User: The target is a bacterial nucleotidyltransferase family protein: MKDMAAFARLVDALRPWLENLVVVGGWSHRLHRFHPLANPPAYLPLMTRDADVAFSEKASLGGDIGEALRLAGFREDFSSEHTPPIVQYQLGREGGFYAEFLAPLRGSRHRRDGSPDATIERAGITAQKLRYMELLLTIPWVVRLGNEVGVELEPPTEVAIANPVSFIAQKLLIRNERRPEKRAQDALYVHDTIELFGGNLAALREIWRGGIAPPLPAKTARTIEALCEEQFGAVTDVIRAAARIPQDRVIRPERMQQVCAFGLEQIFGIDQAALRQDVAG

The starting design is a 64-residue minibinder: DYQRWKKMPREELKEELVKMLKALFIRYRGENPPREELEKLADEAIEESKKEGIPFQIQLAKRL

Here is the predicted structure of the unmutated complex.
Amino acid sequence: MKDMAAFARLVDALRPWLENLVVVGGWSHRLHRFHPLANPPAYLPLMTRDADVAFSEKASLGGDIGEALRLAGFREDFSSEHTPPIVQYQLGREGGFYAEFLAPLRGSRHRRDGSPDATIERAGITAQKLRYMELLLTIPWVVRLGNEVGVELEPPTEVAIANPVSFIAQKLLIRNERRPEKRAQDALYVHDTIELFGGNLAALREIWRGGIAPPLPAKTARTIEALCEEQFGAVTDVIRAAARIPQDRVIRPERMQQVCAFGLEQIFGIDQAALRQDVAG
Amino acid sequence: DYQRWKKMPREELKEELVKMLKALFIRYRGENPPREELEKLADEAIEESKKEGIPFQIQLAKRL
């Protein structure tokens, strides 16, 4: 089954809950291309097999999502060092498309009995709790998916996705917690998101300053700003590795660094330099 | 401004991109290249933007 068709089946199964669910991670990036502010480039988006679906731990999720997924042909596959275990909702054969559910990890990382507070059960599914997920749930964007954009959904369906500013910010914040290959992949996502929205960086800056930064702890907002320079102020081994990931285009590491440094400053920079206003449009 | 630039005649667009590229070189490199060098880079940026569908501002940043 093609991955877009599998994603459409996931969305179709999740219809009763869509108002409380936000697509994040690689699939949110893939869907960014359907937003009016995007300027899709000639290259294909990064492919991912997993769909990450987030919800607030405070959301009232009625019914039984697990049953809806099972009826749609998904099965549970357990992979865990935690209790309850991390669950992947697989479609088709092993190694194919799967969904994972995510919720914010807040406060203490441990429950009262001392065990890790790593998962949560809601509406018949188990979600992994991760740091900074609340950032991805802030000001979600909505895209309309249906035959007009090559997605087999009838009727056309609105799906909430992480906005690109929160998407980039979360990638910056989690870098040190990632395995090396994921660090490179995340850096490429930052680059590709900047290119995708490069004609509308001023709009992204407005989202940062007006919507995303204000509810954050001031220290977290300053950390995001500092991480832009730390991670993209020079050509690093992570950037060199990221530049080698695509097979359908050639990326020079120094150009990737220059694009990211420019774009991150336009979105997150604290100074109102005349250059930023002129260049951002 | 990107949408406005897409609709400009090429010579007018090129002049806008040269101005922007000069500002970028000053900001990010502390340099002020000769105008003919900025014009060459602006021409490259226009051609690659049209070919790849990547906005002009990003193509300019790539050439710093």

How does it sit?

Expert: Binder Leu24, Tyr28, Gln57, Ile58 and Ala61, from helices 2 and 4, gather around the target's helical Phe262. Binder Arg27 and Lys62 form salt bridges with target Glu265 and Glu195, respectively, while binder Tyr2 and Pro55 rest against target loop residues Asn39 and Gly199. All structures and outcomes here come from computation, not measurement.

User: Each round modifies the best design so far, the parent. Is M20Q/Q57M predicted to be deleterious to binding?

Expert: No, it is predicted to be advantageous, and becomes the parent. Binder position 20, in helix 2, has no lasting target contact either way. Met57 lies against target Phe262 as Gln57 does. Its nonpolar side chain may suit the ring better, but neither substitution can be credited alone.

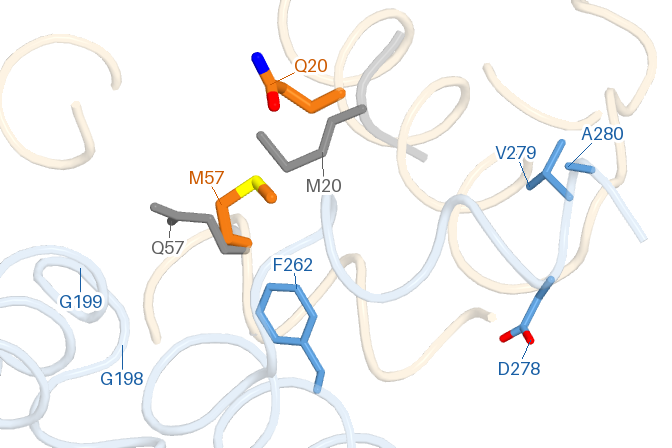
Q57M and M20Q with target Gly198, Gly199 and Phe262, showing old side chains in gray, new ones in orange and target residues in blue. In every panel, a dashed line is a polar contact in that particular model; a bond that most other predictions lack is treated as absent in the text.

User: Does L64Y bring about stronger predicted binding than the parent's?

Expert: Yes, stronger binding is predicted, and it carries forward. The binder's terminal Leu64 only grazes target Gln258, whereas Tyr64 lies against it and hydrogen-bonds to its backbone. The backbone of binder Ala61 also gains a bond to Gln258. Tyrosine's broad ring and hydroxyl plausibly anchor this end.

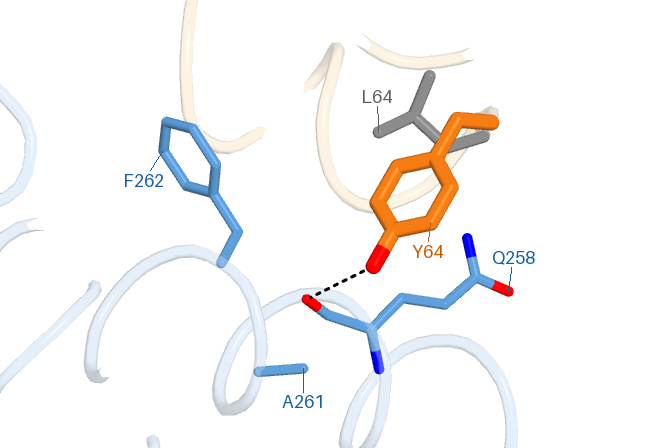
L64Y with target Gln258, Ala261 and Phe262.

User: Tell me plainly whether D1M helps or harms predicted binding.

Expert: It harms it greatly, so the parent stays. Binder Asp1 skims target Gly199, while Met1 finds no stable partner, and the binder's Ala61 loses its bond to Gln258. So faint an original contact hardly explains the size of the drop.

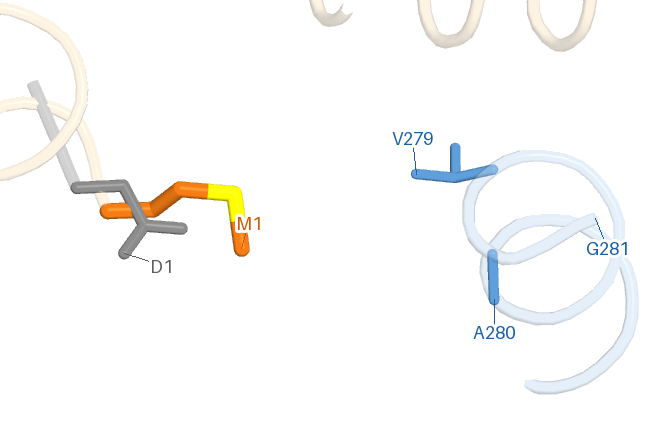
D1M with target Val279, Ala280 and Gly281.

User: Classify the predicted effect of Y64G on binding as increased, decreased or unchanged.

Expert: Sharply decreased, and it is dropped. Without a side chain, binder Gly64 only brushes target Gln258, and the hydrogen bonds from positions 64 and 61 vanish. This supports reading tyrosine as an anchor.

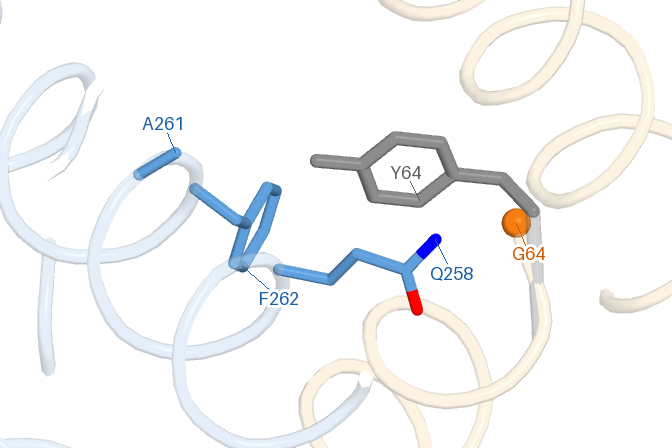
Y64G with target Gln258, Ala261 and Phe262.

User: Will E52M let the binder engage the target more strongly?

Expert: No, far less strongly in the prediction, so it is discarded. Binder position 52, in helix 3, keeps its backbone bond to target Ala42. Yet binder Tyr28 leaves Phe262, Ala61 loses its bond to Gln258, and Tyr64 now bonds to Gln258 through its own backbone instead. Losing the charge may alter how the binder sits, though the local contacts don't show how.

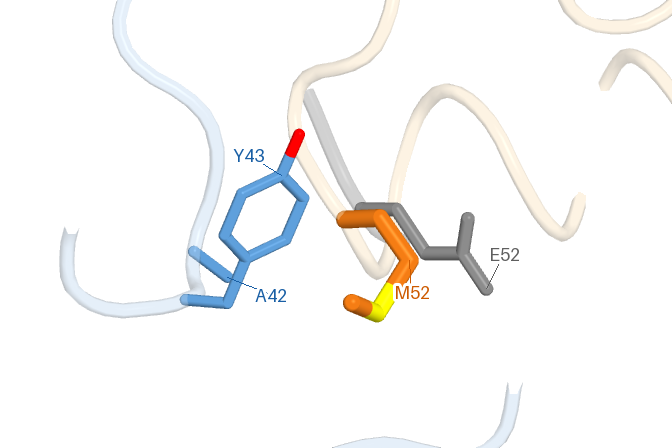
E52M with target Ala42 and Tyr43.

User: Is K62Q expected to be deleterious?

Expert: Yes, severely, and the parent stands. In helix 4, Gln62 retains lysine's contact with target Arg255 and Val259, but a neutral amide cannot form the salt bridge with Glu195. Binder positions 61, 62 and 64 lose hydrogen bonds to Gln258, and Pro55 leaves target Asn39. The charge pair probably holds this helix in place.

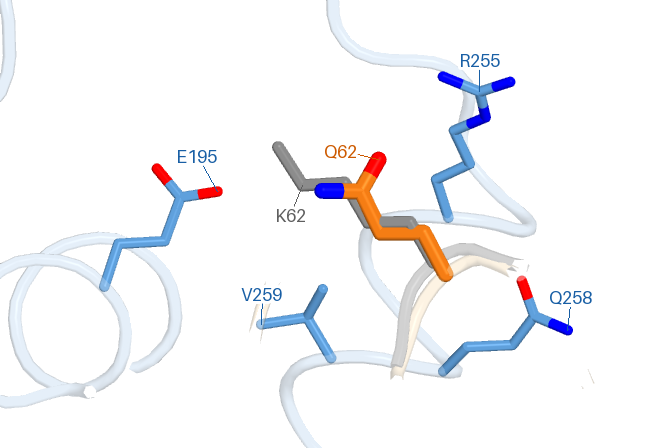
K62Q with target Glu195, Arg255, Gln258 and Val259.

User: Does G53V bring about stronger binding?

Expert: No, predicted binding weakens drastically, and it is rejected. Binder Gly53 sits in a loop, lightly touching target Asn39, Pro40 and Pro41. With valine, no reliable binding arrangement emerges. The loop may need glycine's small size or its unusual backbone angles.

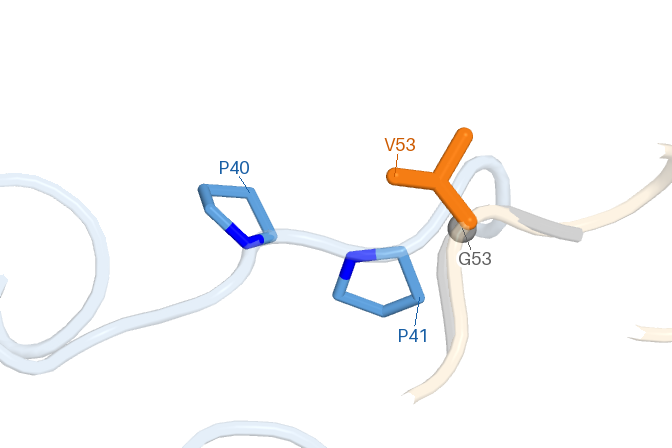
G53V with target Pro40 and Pro41.

User: Does E16Q/A61N help or harm?

Expert: It harms predicted binding badly and is not kept. The variant cannot be placed with confidence. In the parent, binder Glu16 is away from the interface, while Ala61 nestles against target Val259 and Phe262. A larger, polar asparagine may fit poorly there, though E16Q could contribute.

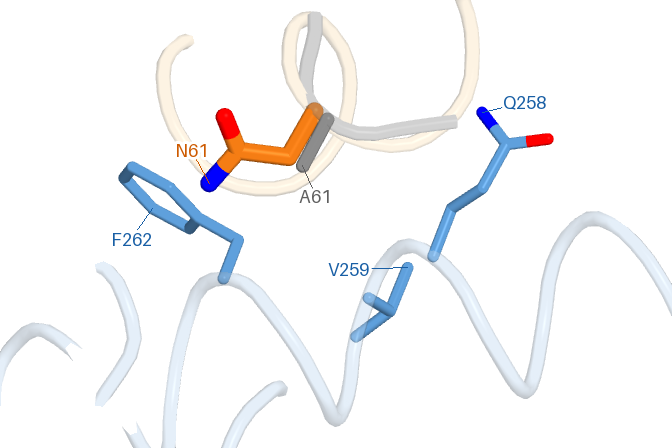
A61N laid onto the parent's pose, with target Gln258, Val259 and Phe262.

User: How would you classify predicted binding with Q20L/M57K?

Expert: Greatly decreased, leaving the parent in place. Again no dependable complex appears. Binder Gln20 has no regular target partner, but Met57 touches target Phe262. Putting a charge into that nonpolar patch is the likelier problem, although the pairing leaves this unproven.

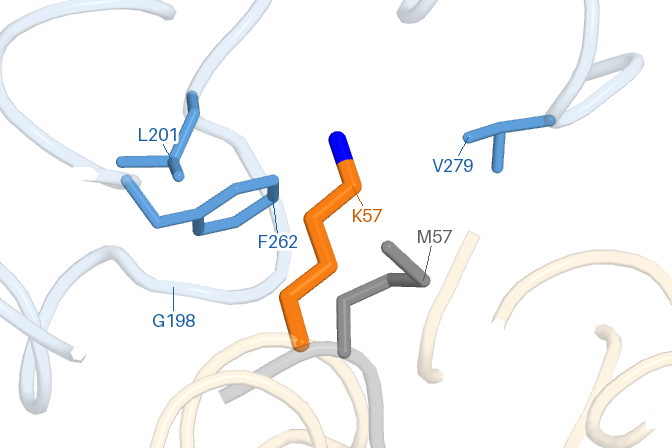
M57K laid onto the parent's pose, with target Gly198, Leu201, Phe262 and Val279.

User: Will R29Q/G53V make the binder engage more strongly?

Expert: No, much less strongly by prediction, so neither is kept. Binder Arg29, in helix 2, only grazes target Gln258 in the parent, and the variant's placement is uncertain. G53V does this much on its own, so little can be learned about R29Q.

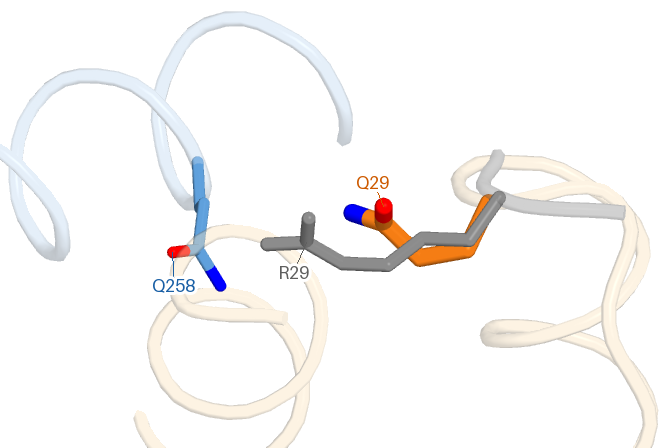
R29Q laid onto the parent's pose, with target Gln258.

User: Is R29K/L41K deleterious?

Expert: No, it is predicted to be advantageous, and becomes the new parent. Binder Lys29 keeps arginine's charge and its faint contact with target Gln258. Binder position 41, in helix 3, stays clear of the target as either residue. The contacts explain neither the gain nor which substitution supplies it.

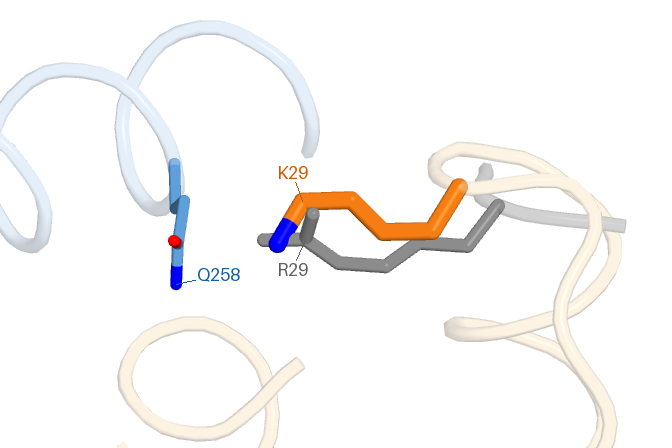
R29K with target Gln258.

User: Does M57Q/Y64L bring about stronger binding?

Expert: No, predicted binding weakens greatly, and the parent remains. Both positions revert to their starting residues. Binder Gln57 merely skims target Gly198, Gly199 and Phe262, and Leu64 loses tyrosine's close contact and hydrogen bond with Gln258. Binder Ala61 lets go of Val259 and its bond to Gln258, while Ile54 moves from target Pro41 to Glu195. This fits the earlier rounds without apportioning the loss.

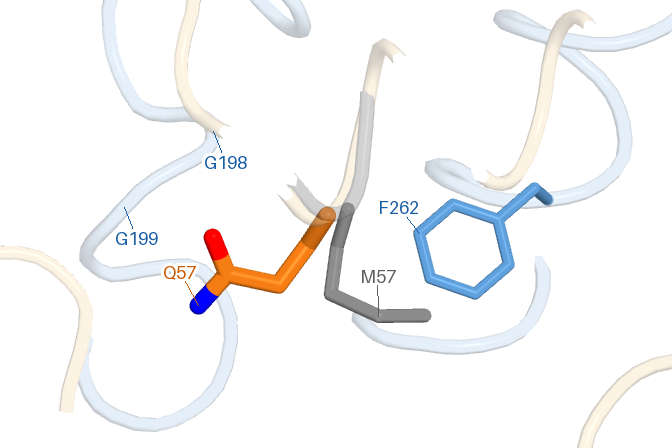
M57Q with target Gly198, Gly199 and Phe262.

User: Plainly, does Y2H/A61T help or harm?

Expert: It harms predicted binding, though not drastically, and is set aside. In helix 1, binder His2 keeps tyrosine's contact with target Gly199 but loses Asn39. Binder Thr61 keeps Phe262 and the bond to Gln258 but loses Val259. Nearby, Lys62 loses its bond to Gln258 and Tyr64 switches to bonding through its own backbone. Either the smaller ring or the branched threonine could loosen the fit.

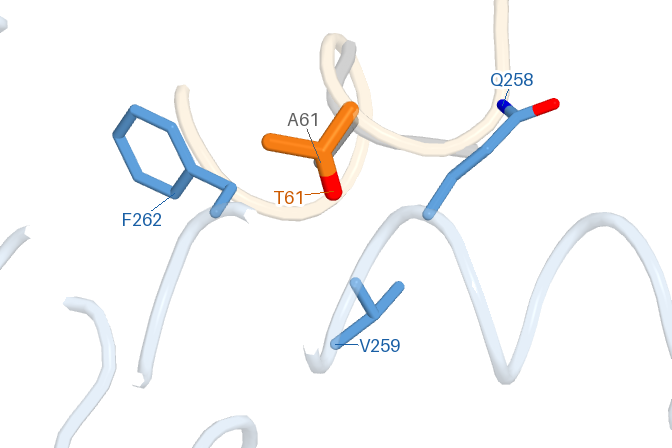
A61T with target Gln258, Val259 and Phe262.

User: Is predicted binding increased, decreased or unchanged by R63Y/Y64Q?

Expert: Steeply decreased, so it is not adopted. Binder Tyr63 removes arginine's like-charge approach to target Arg255 but finds no partner, and Gln64 trades Gln258 for Phe262. The whole binder shifts, gaining contacts that include a salt bridge from its Glu52 to Arg255, while losing Tyr28's hold on Phe262 and its contacts with target Ala42 and, through Pro55, Asn39. Losing Tyr64 plausibly outweighs any relief of repulsion, but the effects aren't separated.

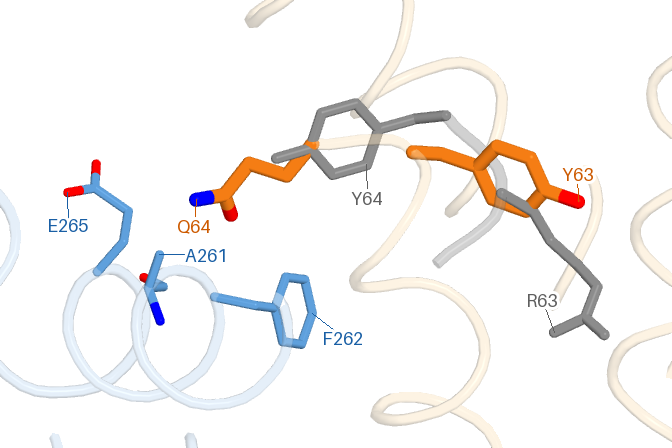
Y64Q and R63Y with target Ala261, Phe262 and Glu265, the old binder laid onto the new pose.

User: Will I26K let the binder engage more strongly?

Expert: No, about as strongly in the prediction, and the parent is retained. Binder position 26, in helix 2, makes no persistent target contact as either residue, which may be why a charge is tolerated.

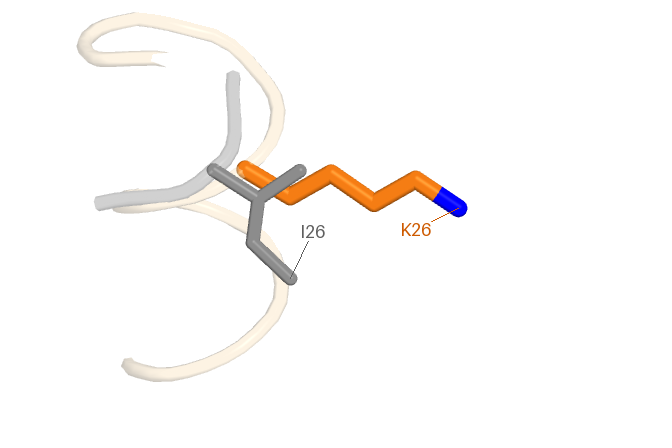
I26K, with no target residue close enough to be drawn.

User: Is K51W/G53W deleterious?

Expert: Yes, heavily so in the prediction, and it is discarded. The parent's Lys51, in helix 3, brushes target Ala42, and its Gly53 lies beside the same target loop. With tryptophans there, no trustworthy arrangement is found. Crowding at position 53 would agree with the valine result, though Trp51 may add to it.

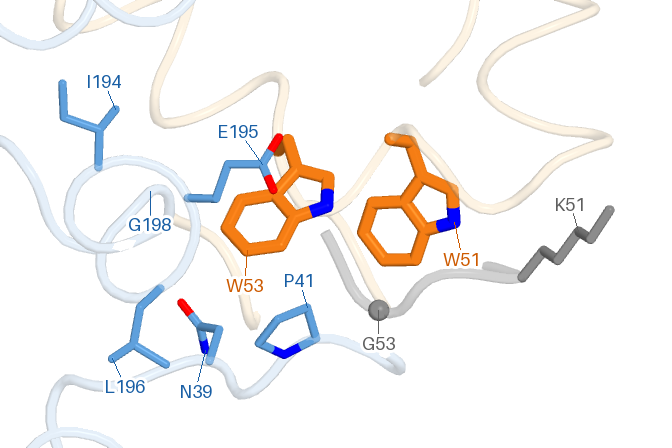
G53W and K51W laid onto the parent's pose, with target Asn39, Pro41, Ile194, Glu195 and Gly198.

User: Which design is best overall?

Expert: The one carrying M20Q/R29K/L41K/Q57M/L64Y, predicted to bind far better than the start, with a confidently modelled interface: DYQRWKKMPREELKEELVKQLKALFIRYKGENPPREELEKKADEAIEESKKEGIPFMIQLAKRY

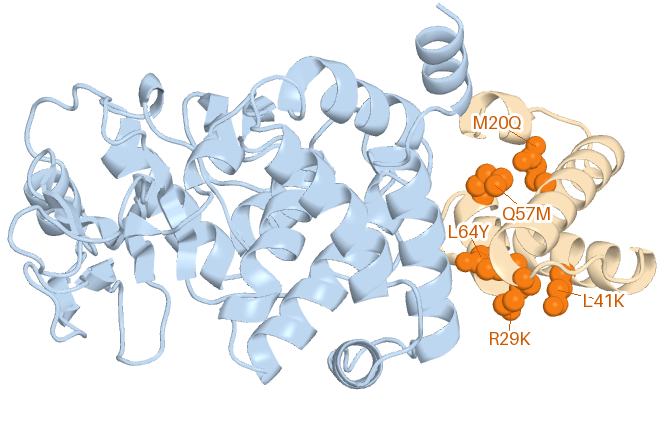
The final complex, with the target pale blue, the binder pale orange and side chains that differ from the start as orange spheres.

User: What does this target want from a binder?

Expert: The predictions favor a largely nonpolar cluster around target Phe262, made of binder Leu24, Tyr28, Met57, Ile58 and a small Ala61. Around it, they favor a positive Lys62 facing target Glu195 and a large, hydrogen-bonding Tyr64 against Gln258. Binder Arg27 and Tyr28 bond to target Glu265, and Tyr2 and Pro55 cover target Asn39 and Gly199, though none of these is tested alone.

They disfavor replacing binder Gly53 with something bulkier, neutralizing Lys62, shrinking Tyr64 or, for less clear reasons, swapping Asp1 or Glu52 for methionine. Polar or charged residues at positions 57 and 61 also look unfavorable, though that evidence comes only from paired substitutions.